User: The target is the EthD protein from Caballeronia cordobensis.

Target sequence: MKATYVKRIGLLRRKAGMSDQEFLDHWLNVHAELGRKLPKLRRYAVNFVDRTRFPQFGWDGFSELWFDSEEDLIASYGSAEANELMADVPNFTTEIAPLVALEFPVVGI

Starting binder sequence: VKSAMEILQRIFQRALRILARLYRAAKASGSDDDDVDDITDLAYRLIDLFQKIQIKYHRLNNDDDDDDDRRRQ

The predicted pose of the binder on its target:
């Protein structure tokens, strides 16, 4: 059995009063630009959830950040770049719930 | 000291860099998988805790300071 990557996932709830467009605009055009600077980051994706279709889920979206190993993830989050990234979260987010997963690709690469 | 959050950021960054080095050392020495898992768990918990503190700090900084209203009698 092989894992391709270690993936950090961050479930986000938007700051009160933000429209869908305001939330996604900040996330993609401000926050994600900070995130692409993380050292050792292999892939990075933003996933927007339509809460009108999935109201029971309770989150507005989730980020996915891929690293080659747990060591790389930990070292990356100890960087100055990660400090800037994390400091931006409260500008558009009221709640974050993180998790880390091992990714085993079944179809695709 | 200028800001408690700036101090906490430096402590957090140093702690994660130390944990990354400890992880590397544990892997290289062939240490028990339990030791590696403990270091990893601590690192993930620190990242989560610090992020939650930043959100709470941002919220508190948006509140009015009403505790100084009693200057006038």
């Amino acid at each position: 059995m092989k894992a391709t990557y270690v993936k950090r996932i961050g479930l986000l709830r938007r700051k009160a009063g933000m429209s869908d467009q305001e939330f996604l605009d900040h996330w993609l055009n401000v926050h994600a630009e900070l995130g692409r600077k993380l050292p050792k980051l292999r892939r990075y994706a933003v996933n927007f959830v339509d809460r009108t279709r999935f109201p029971q889920f309770g989150w507005d979206g989730f980020s996915e950040l891929w690293f080659d190993s747990e060591e790389d993830l930990i070292a990356s989050y100890g960087s100055a770049e990660a400090n800037e990234l994390m400091a931006d979260v409260p500008n558009f987010t009221t709640e974050i719930a993180p998790l880390v997963a091992l990714e085993f690709p079944v179809v695709g690469i | 000291v200028k800001s408690a959050m700036e101090i906490l950021q430096r402590i957090f960054q140093r702690a994660l860099r130390i944990l990354a080095r400890l992880y590397r050392a544990a892997k290289a020495s062939g240490s028990d998988d339990d030791d590696v898992d403990d270091i990893t768990d601590l690192a993930y918990r620190l990242i989560d805790l610090f992020q939650k503190i930043q959100i709470k700090y941002h919220r508190l900084n948006n509140d009015d300071d009403d505790d100084d209203d009693r200057r006038r009698q």

Advisor: All structures and changes in binding described here are predictions, not measurements.

User: The first variant carries Y23→R, I47→D, Q54→E and I55→V. In that order, the old binder residues touch the target's E70/E71, Y77, M86 and a patch around I96.

Advisor: Predicted affinity drops sharply. R23 and D47 form salt bridges with target E70 and R8, but packing on Y77 and M86 is lost, and V55 reaches only T94. Charge pairs probably cannot replace that nonpolar contact.

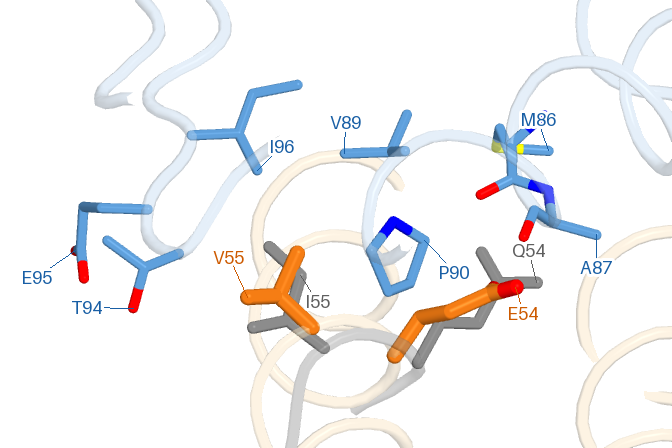
I55→V and Q54→E near target M86, P90 and T94, with old side chains gray, new ones orange and target residues blue. The close-ups each come from a single predicted structure, whose polar contacts are dashed; the text counts only contacts that most of the models share.

User: What about Q13→H, L16→I and Y23→K? Q13 and L16 lie against target G78, L16 also meets Y77, and Y23 hydrogen-bonds to E70.

Advisor: This variant is predicted to bind more weakly. H13 bonds to the G78 backbone and K23 pairs with E70. However, I16 leaves Y77 and binder R24 loses its salt bridge to target E71, which may outweigh the gains.

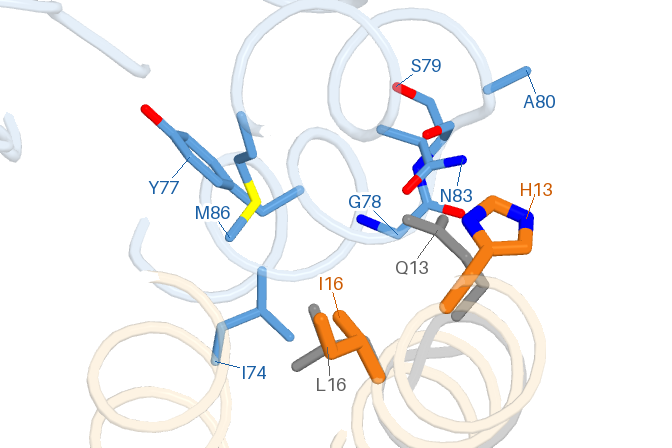
Q13→H and L16→I beside target I74, Y77 and G78.

User: And F12→W, Q13→M and Q54→A? F12 and Q54 rest on target M86, and Q13 on G78.

Advisor: Predicted affinity decreases. M13 extends to target N83, but neither W12 nor A54 holds M86. Uncovering that hydrophobic side chain is a plausible cost.

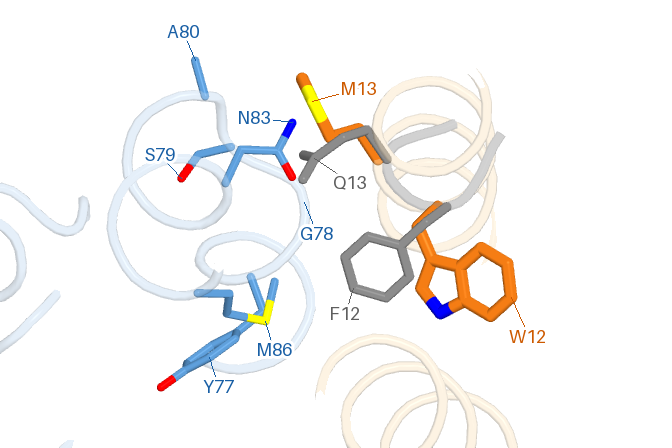
Q13→M and F12→W near target G78, N83 and M86.

User: Next come T40→A, Y44→L, I53→L and H58→N. T40 touches target E70, Y44 touches L73 and V100, and H58 touches P90. I53 has no steady partner.

Advisor: The prediction is weaker binding. N58 keeps P90, but L44 retains only V100, and binder Y23 lets go of E70. Leucine may be too short to do the tyrosine's job.

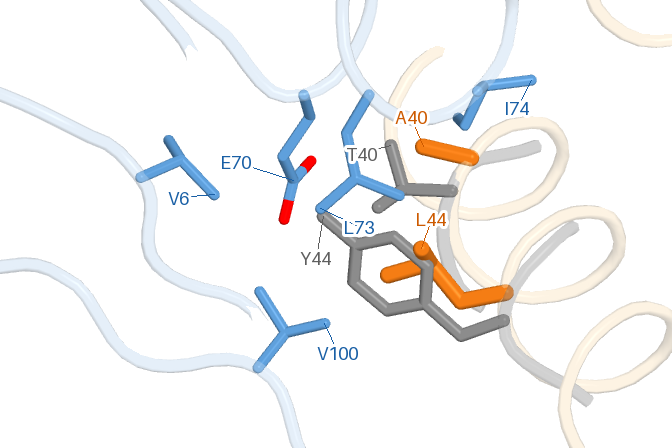
Y44→L and T40→A near target E70, L73 and V100.

User: How do L16→P, L19→R and A43→L fare? L16 sits on target Y77 and G78, A43 sits on I74, and L19 grazes I74.

Advisor: They are predicted to weaken binding greatly, and no reliable complex emerges. Proline could disrupt the binder's first helix, though that is an inference from chemistry alone.

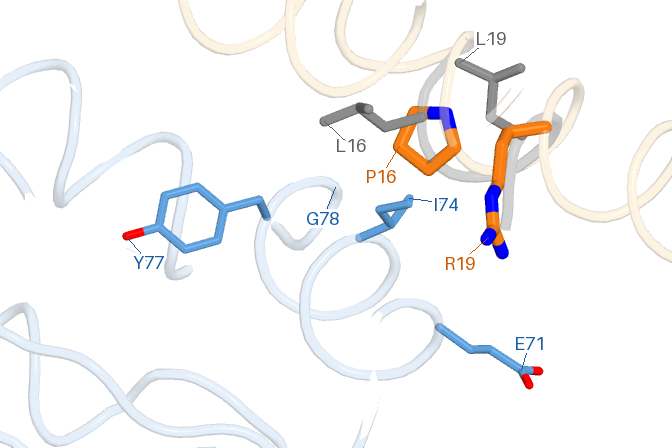
L16→P and L19→R near target I74, Y77 and G78.

User: What of A43→M, I47→V and H58→I, where the parent meets target I74, Y77 and P90?

Advisor: Predicted affinity falls steeply, with the binder's placement uncertain. No trustworthy contacts are available to explain it.

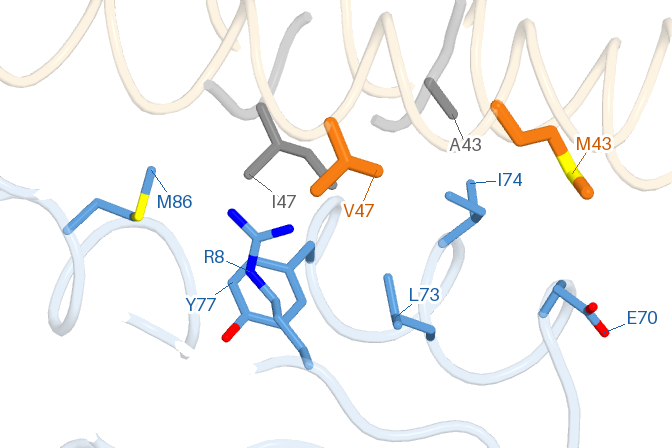
I47→V and A43→M near target I74 and Y77.

User: Consider L16→Y, L19→F, Y23→D and A43→I. The old residues line the target helix from E70 to G78.

Advisor: Much weaker binding is predicted, again without a dependable pose. Three larger side chains might crowd target I74, while D23 could repel E70.

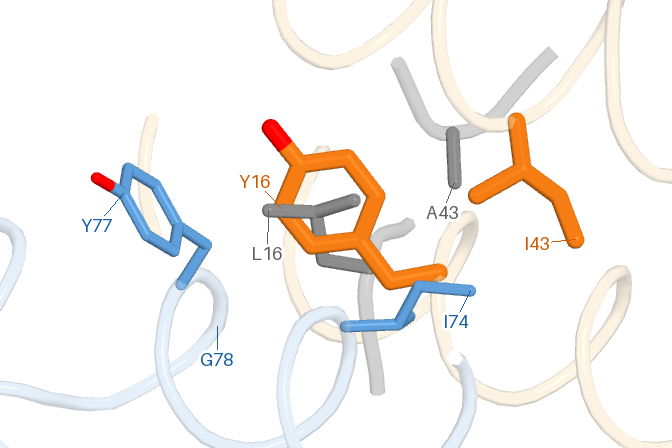
L16→Y and A43→I near target I74, Y77 and G78.

User: What about Q13→R, T40→A and Q54→Y, whose old side chains touch target G78, E70 and M86?

Advisor: This variant is predicted to bind more tightly and becomes the parent. R13 stretches across G78, S79, A80 and N83. Y54 covers M86 and A87 and hydrogen-bonds to the N83 backbone. A40 makes little contact, while binder Y44 gains a bond to E70. Wider coverage around N83 probably helps, though no mutation is isolated.

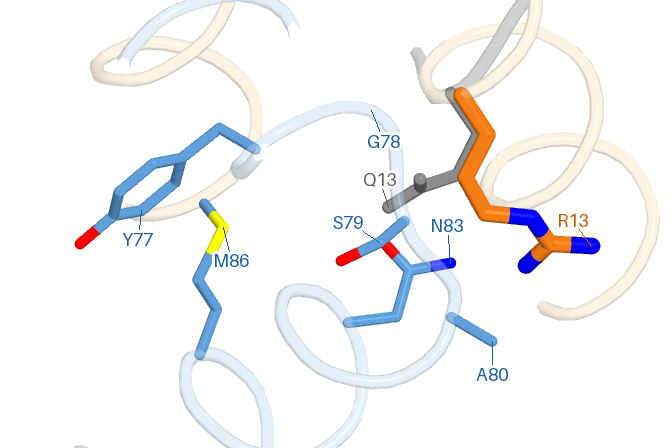
Q13→R beside target G78, S79, A80 and N83.

User: Now take L16→M, R17→Q, Y44→I and Q51→E. L16 touches target Y77 and G78, while R17, Y44 and Q51 hydrogen-bond to G78, E70 and M86.

Advisor: Predicted affinity decreases greatly. M16 adds target I74 and E51 pairs with R8, but all three hydrogen bonds vanish and I44 keeps only V100. Those losses likely dominate.

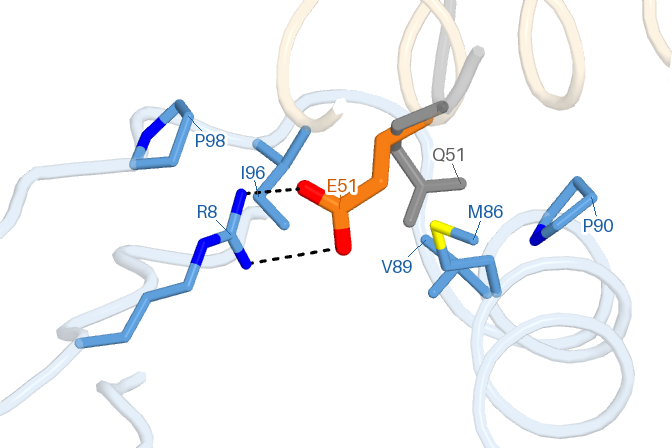
Q51→E near target R8, M86 and I96.

User: And A20→D, Y44→F and I47→W? A20 touches target I74 and A75, Y44 bonds to E70, and I47 rests on Y77.

Advisor: Binding is predicted to weaken. Both new rings pack broadly, but F44 lacks the hydroxyl that bonds to E70. D20 also sets a charge against nonpolar I74 and A75, which is probably costly.

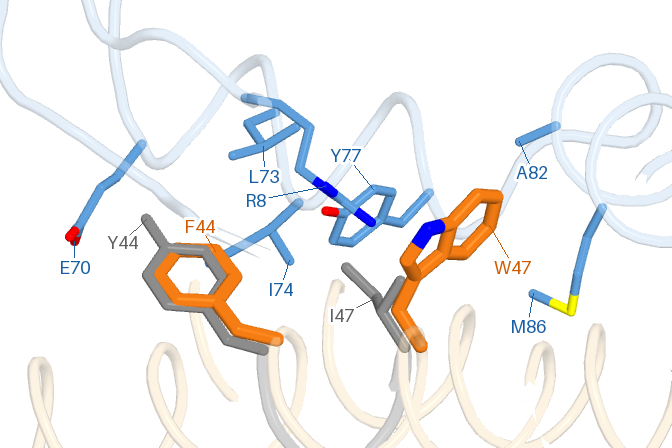
Y44→F and I47→W near target E70, Y77 and M86.

User: How about L19→Y, A20→M, R24→K and A43→L? L19, A20 and A43 surround target I74, and R24 pairs with E71.

Advisor: The variant is predicted to bind far more weakly. K24 keeps the salt bridge, and M20 and L43 still meet I74, but binder R13 loses S79, A80 and N83. The combined bulk may shift the binder.

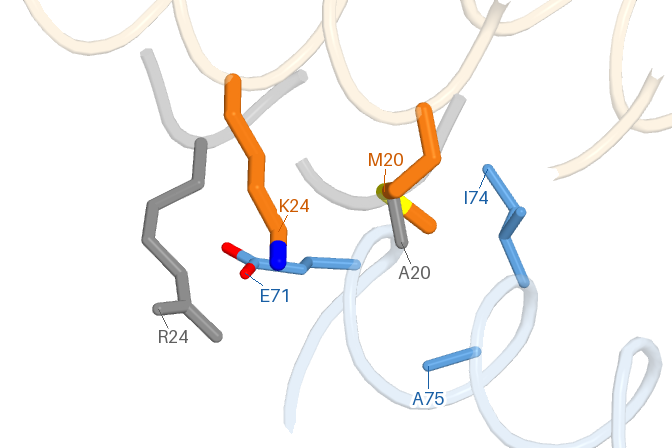
A20→M and R24→K beside target E71, I74 and A75.

User: What happens with L19→R, R24→H and I47→D? L19 brushes target I74, R24 pairs with E71, and I47 contacts Y77.

Advisor: Predicted affinity is much lower, and the pose is unreliable. Placing charges at two hydrophobic positions is a possible cause.

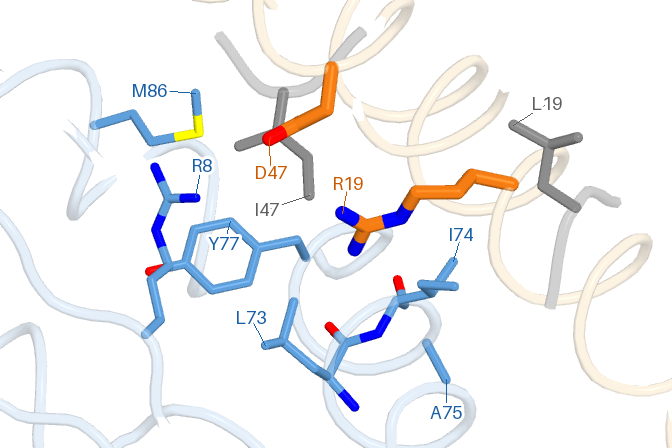
I47→D and L19→R, overlaid on the parent's pose, near target R8, I74 and Y77.

User: Next are R17→Q, R24→L, I47→E and F50→Y. The old residues meet target G78, E71, Y77 and M86, respectively.

Advisor: A large decrease in affinity is predicted. Q17 and Y50 keep their partners, but L24 cannot form the E71 salt bridge. E47 pairs with target R8, yet like the earlier aspartate it may be too polar for the Y77 surface.

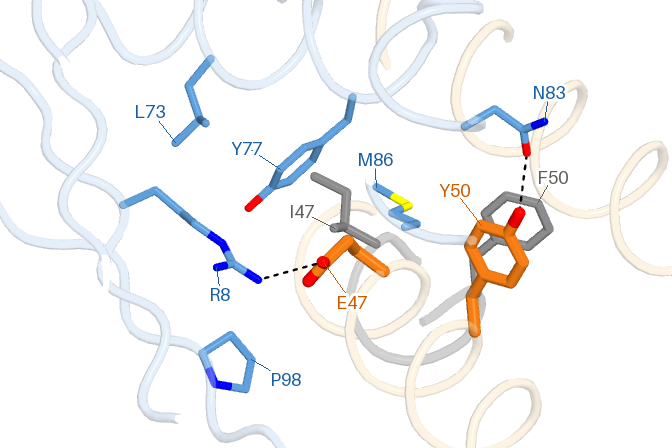
I47→E and F50→Y near target R8, Y77 and M86.

User: And L16→F, Y23→R and H58→S? L16 touches target Y77 and G78, Y23 bonds to E70, and H58 lies on P90 and bonds to N91.

Advisor: Predicted binding is far weaker. F16 adds I74 and R23 pairs with E70, but the tyrosine's packing and the N91 bond disappear. Binder R13 also leaves G78 through A80, perhaps displaced by the ring at 16.

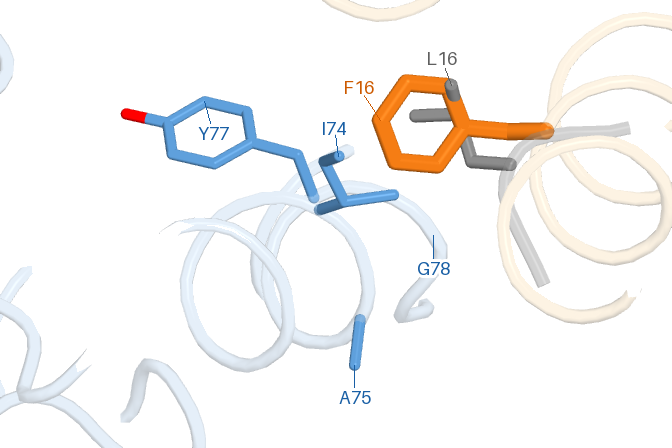
L16→F beside target I74, Y77 and G78.

User: What about R13→K, R17→F, Y23→E and A43→L? The arginines meet the target around G78, Y23 meets E70 and E71, and A43 meets I74.

Advisor: Predicted affinity drops greatly, and no convincing arrangement is found. Repulsion between E23 and the target's two glutamates could contribute.

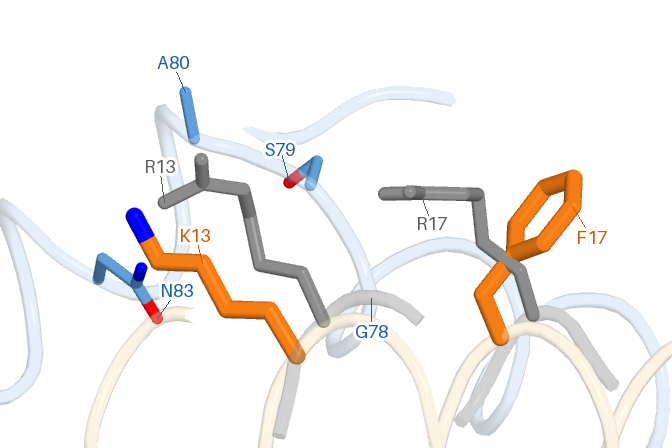
R13→K and R17→F, overlaid on the parent's pose, near target G78, S79 and N83.

User: Consider A43→M, F50→S and Y54→R. A43 touches target I74, F50 and Y54 touch M86, and Y54 bonds to the N83 backbone.

Advisor: This one is predicted to bind more weakly. M43 adds Y77 and R54 keeps similar partners, but S50 hardly reaches M86, and binder R13 loses G78 and S79. Extra bulk at 43 may unsettle the fit.

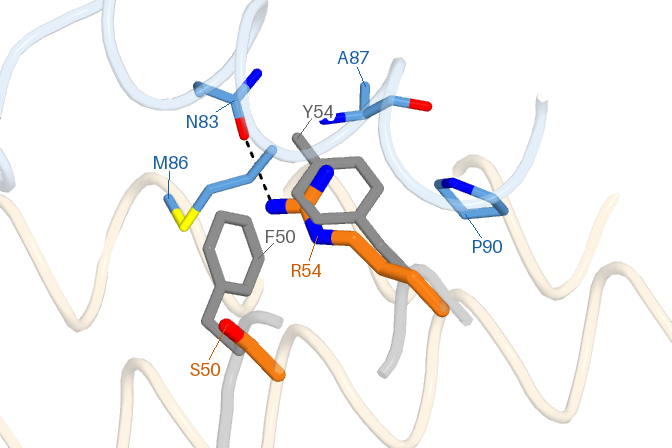
Y54→R and F50→S near target N83, M86 and A87.

User: How do R13→H, A43→L and F50→G compare? R13 spans target G78 to N83, A43 touches I74, and F50 touches M86.

Advisor: Predicted affinity decreases. H13 misses G78, G50 has no stable contact, and binder L16 leaves Y77 and G78. L43 still meets I74 but may wedge the helices apart, while glycine could loosen the binder's second helix.

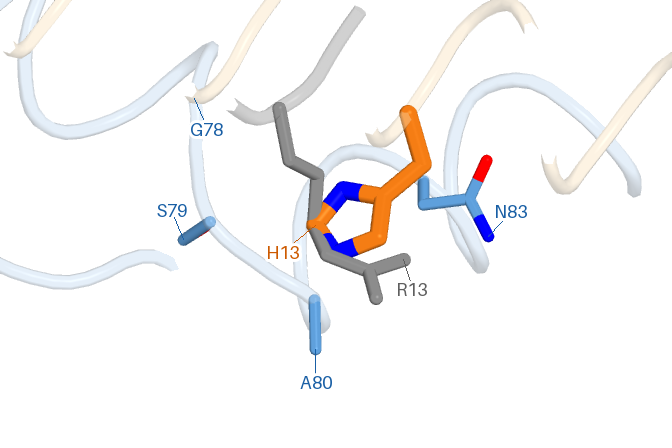
R13→H beside target G78, S79, A80 and N83.

User: And Q9→S, A20→K and I47→F? Q9 touches target N83, A20 touches I74 and A75, and I47 touches Y77.

Advisor: Weaker binding is predicted. K20 gains a salt bridge with E71 and F47 adds M86, but S9 and binder R13 both lose their hold on N83. That thinner coverage may be the cost.

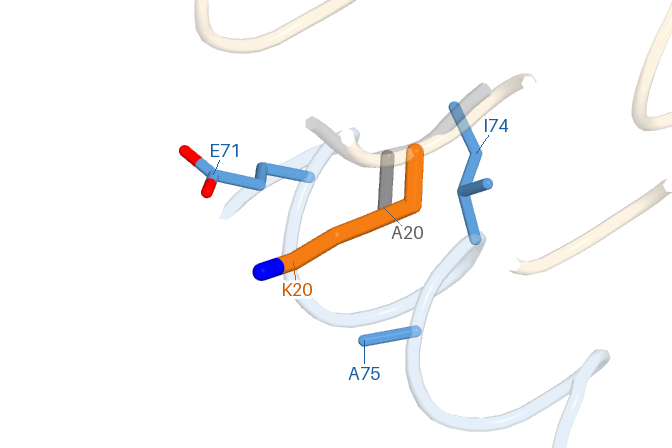
A20→K beside target E71, I74 and A75.

User: What of F12→Y, L16→M, A20→L and F50→M? F12 has no steady contact in this parent. L16 touches target Y77 and G78, A20 touches I74 and A75, and F50 touches M86.

Advisor: Predicted affinity increases, and all four mutations are kept. Y12 bonds to the Y77 backbone and lies on N83 and M86. M16 adds I74, L20 covers I74 and A75, and M50 only skims M86. The new hydrogen bond and fuller hydrophobic packing probably help, but their shares are unknown, and M16 also appeared in an unfavorable variant.

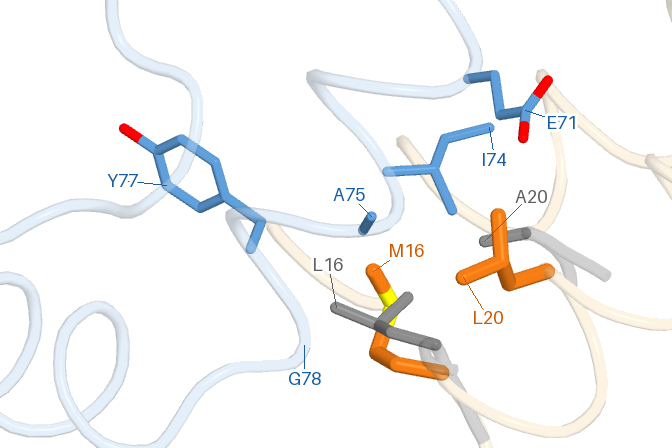
L16→M and A20→L beside target I74, A75, Y77 and G78.

User: Which design is best overall?

Advisor: That last variant is. It has a confidently modelled interface and is predicted to bind far more tightly than the start. It carries F12→Y, Q13→R, L16→M, A20→L, T40→A, F50→M and Q54→Y.

Final sequence: VKSAMEILQRIYRRAMRILLRLYRAAKASGSDDDDVDDIADLAYRLIDLMQKIYIKYHRLNNDDDDDDDRRRQ

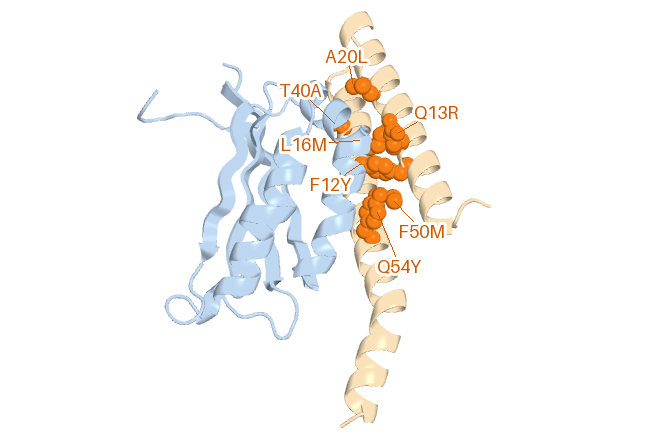
The final complex, with the target pale blue, the binder pale orange and side chains that differ from the start as orange spheres.

User: What does this target want from a binder?

Advisor: The predictions favor a hydrophobic center, with binder M16, L20, I47 and a small A43 against the target's I74, A75 and Y77. Tyrosines that both pack and hydrogen-bond flank it, with Y23 and Y44 at target E70, and Y12 and Y54 around N83 and M86. Polar binder residues complete the interface: R13 lies along G78 to N83, R24 pairs with E71, Q51 bonds to the M86 backbone, and H58 meets P90 and N91.

The predictions disfavor enlarging binder positions 19 or 43, placing charges at 20, 23 or 47, and replacing Y44. New salt bridges repeatedly fail to rescue predicted affinity. Because every variant combines several mutations, these are trends rather than isolated effects.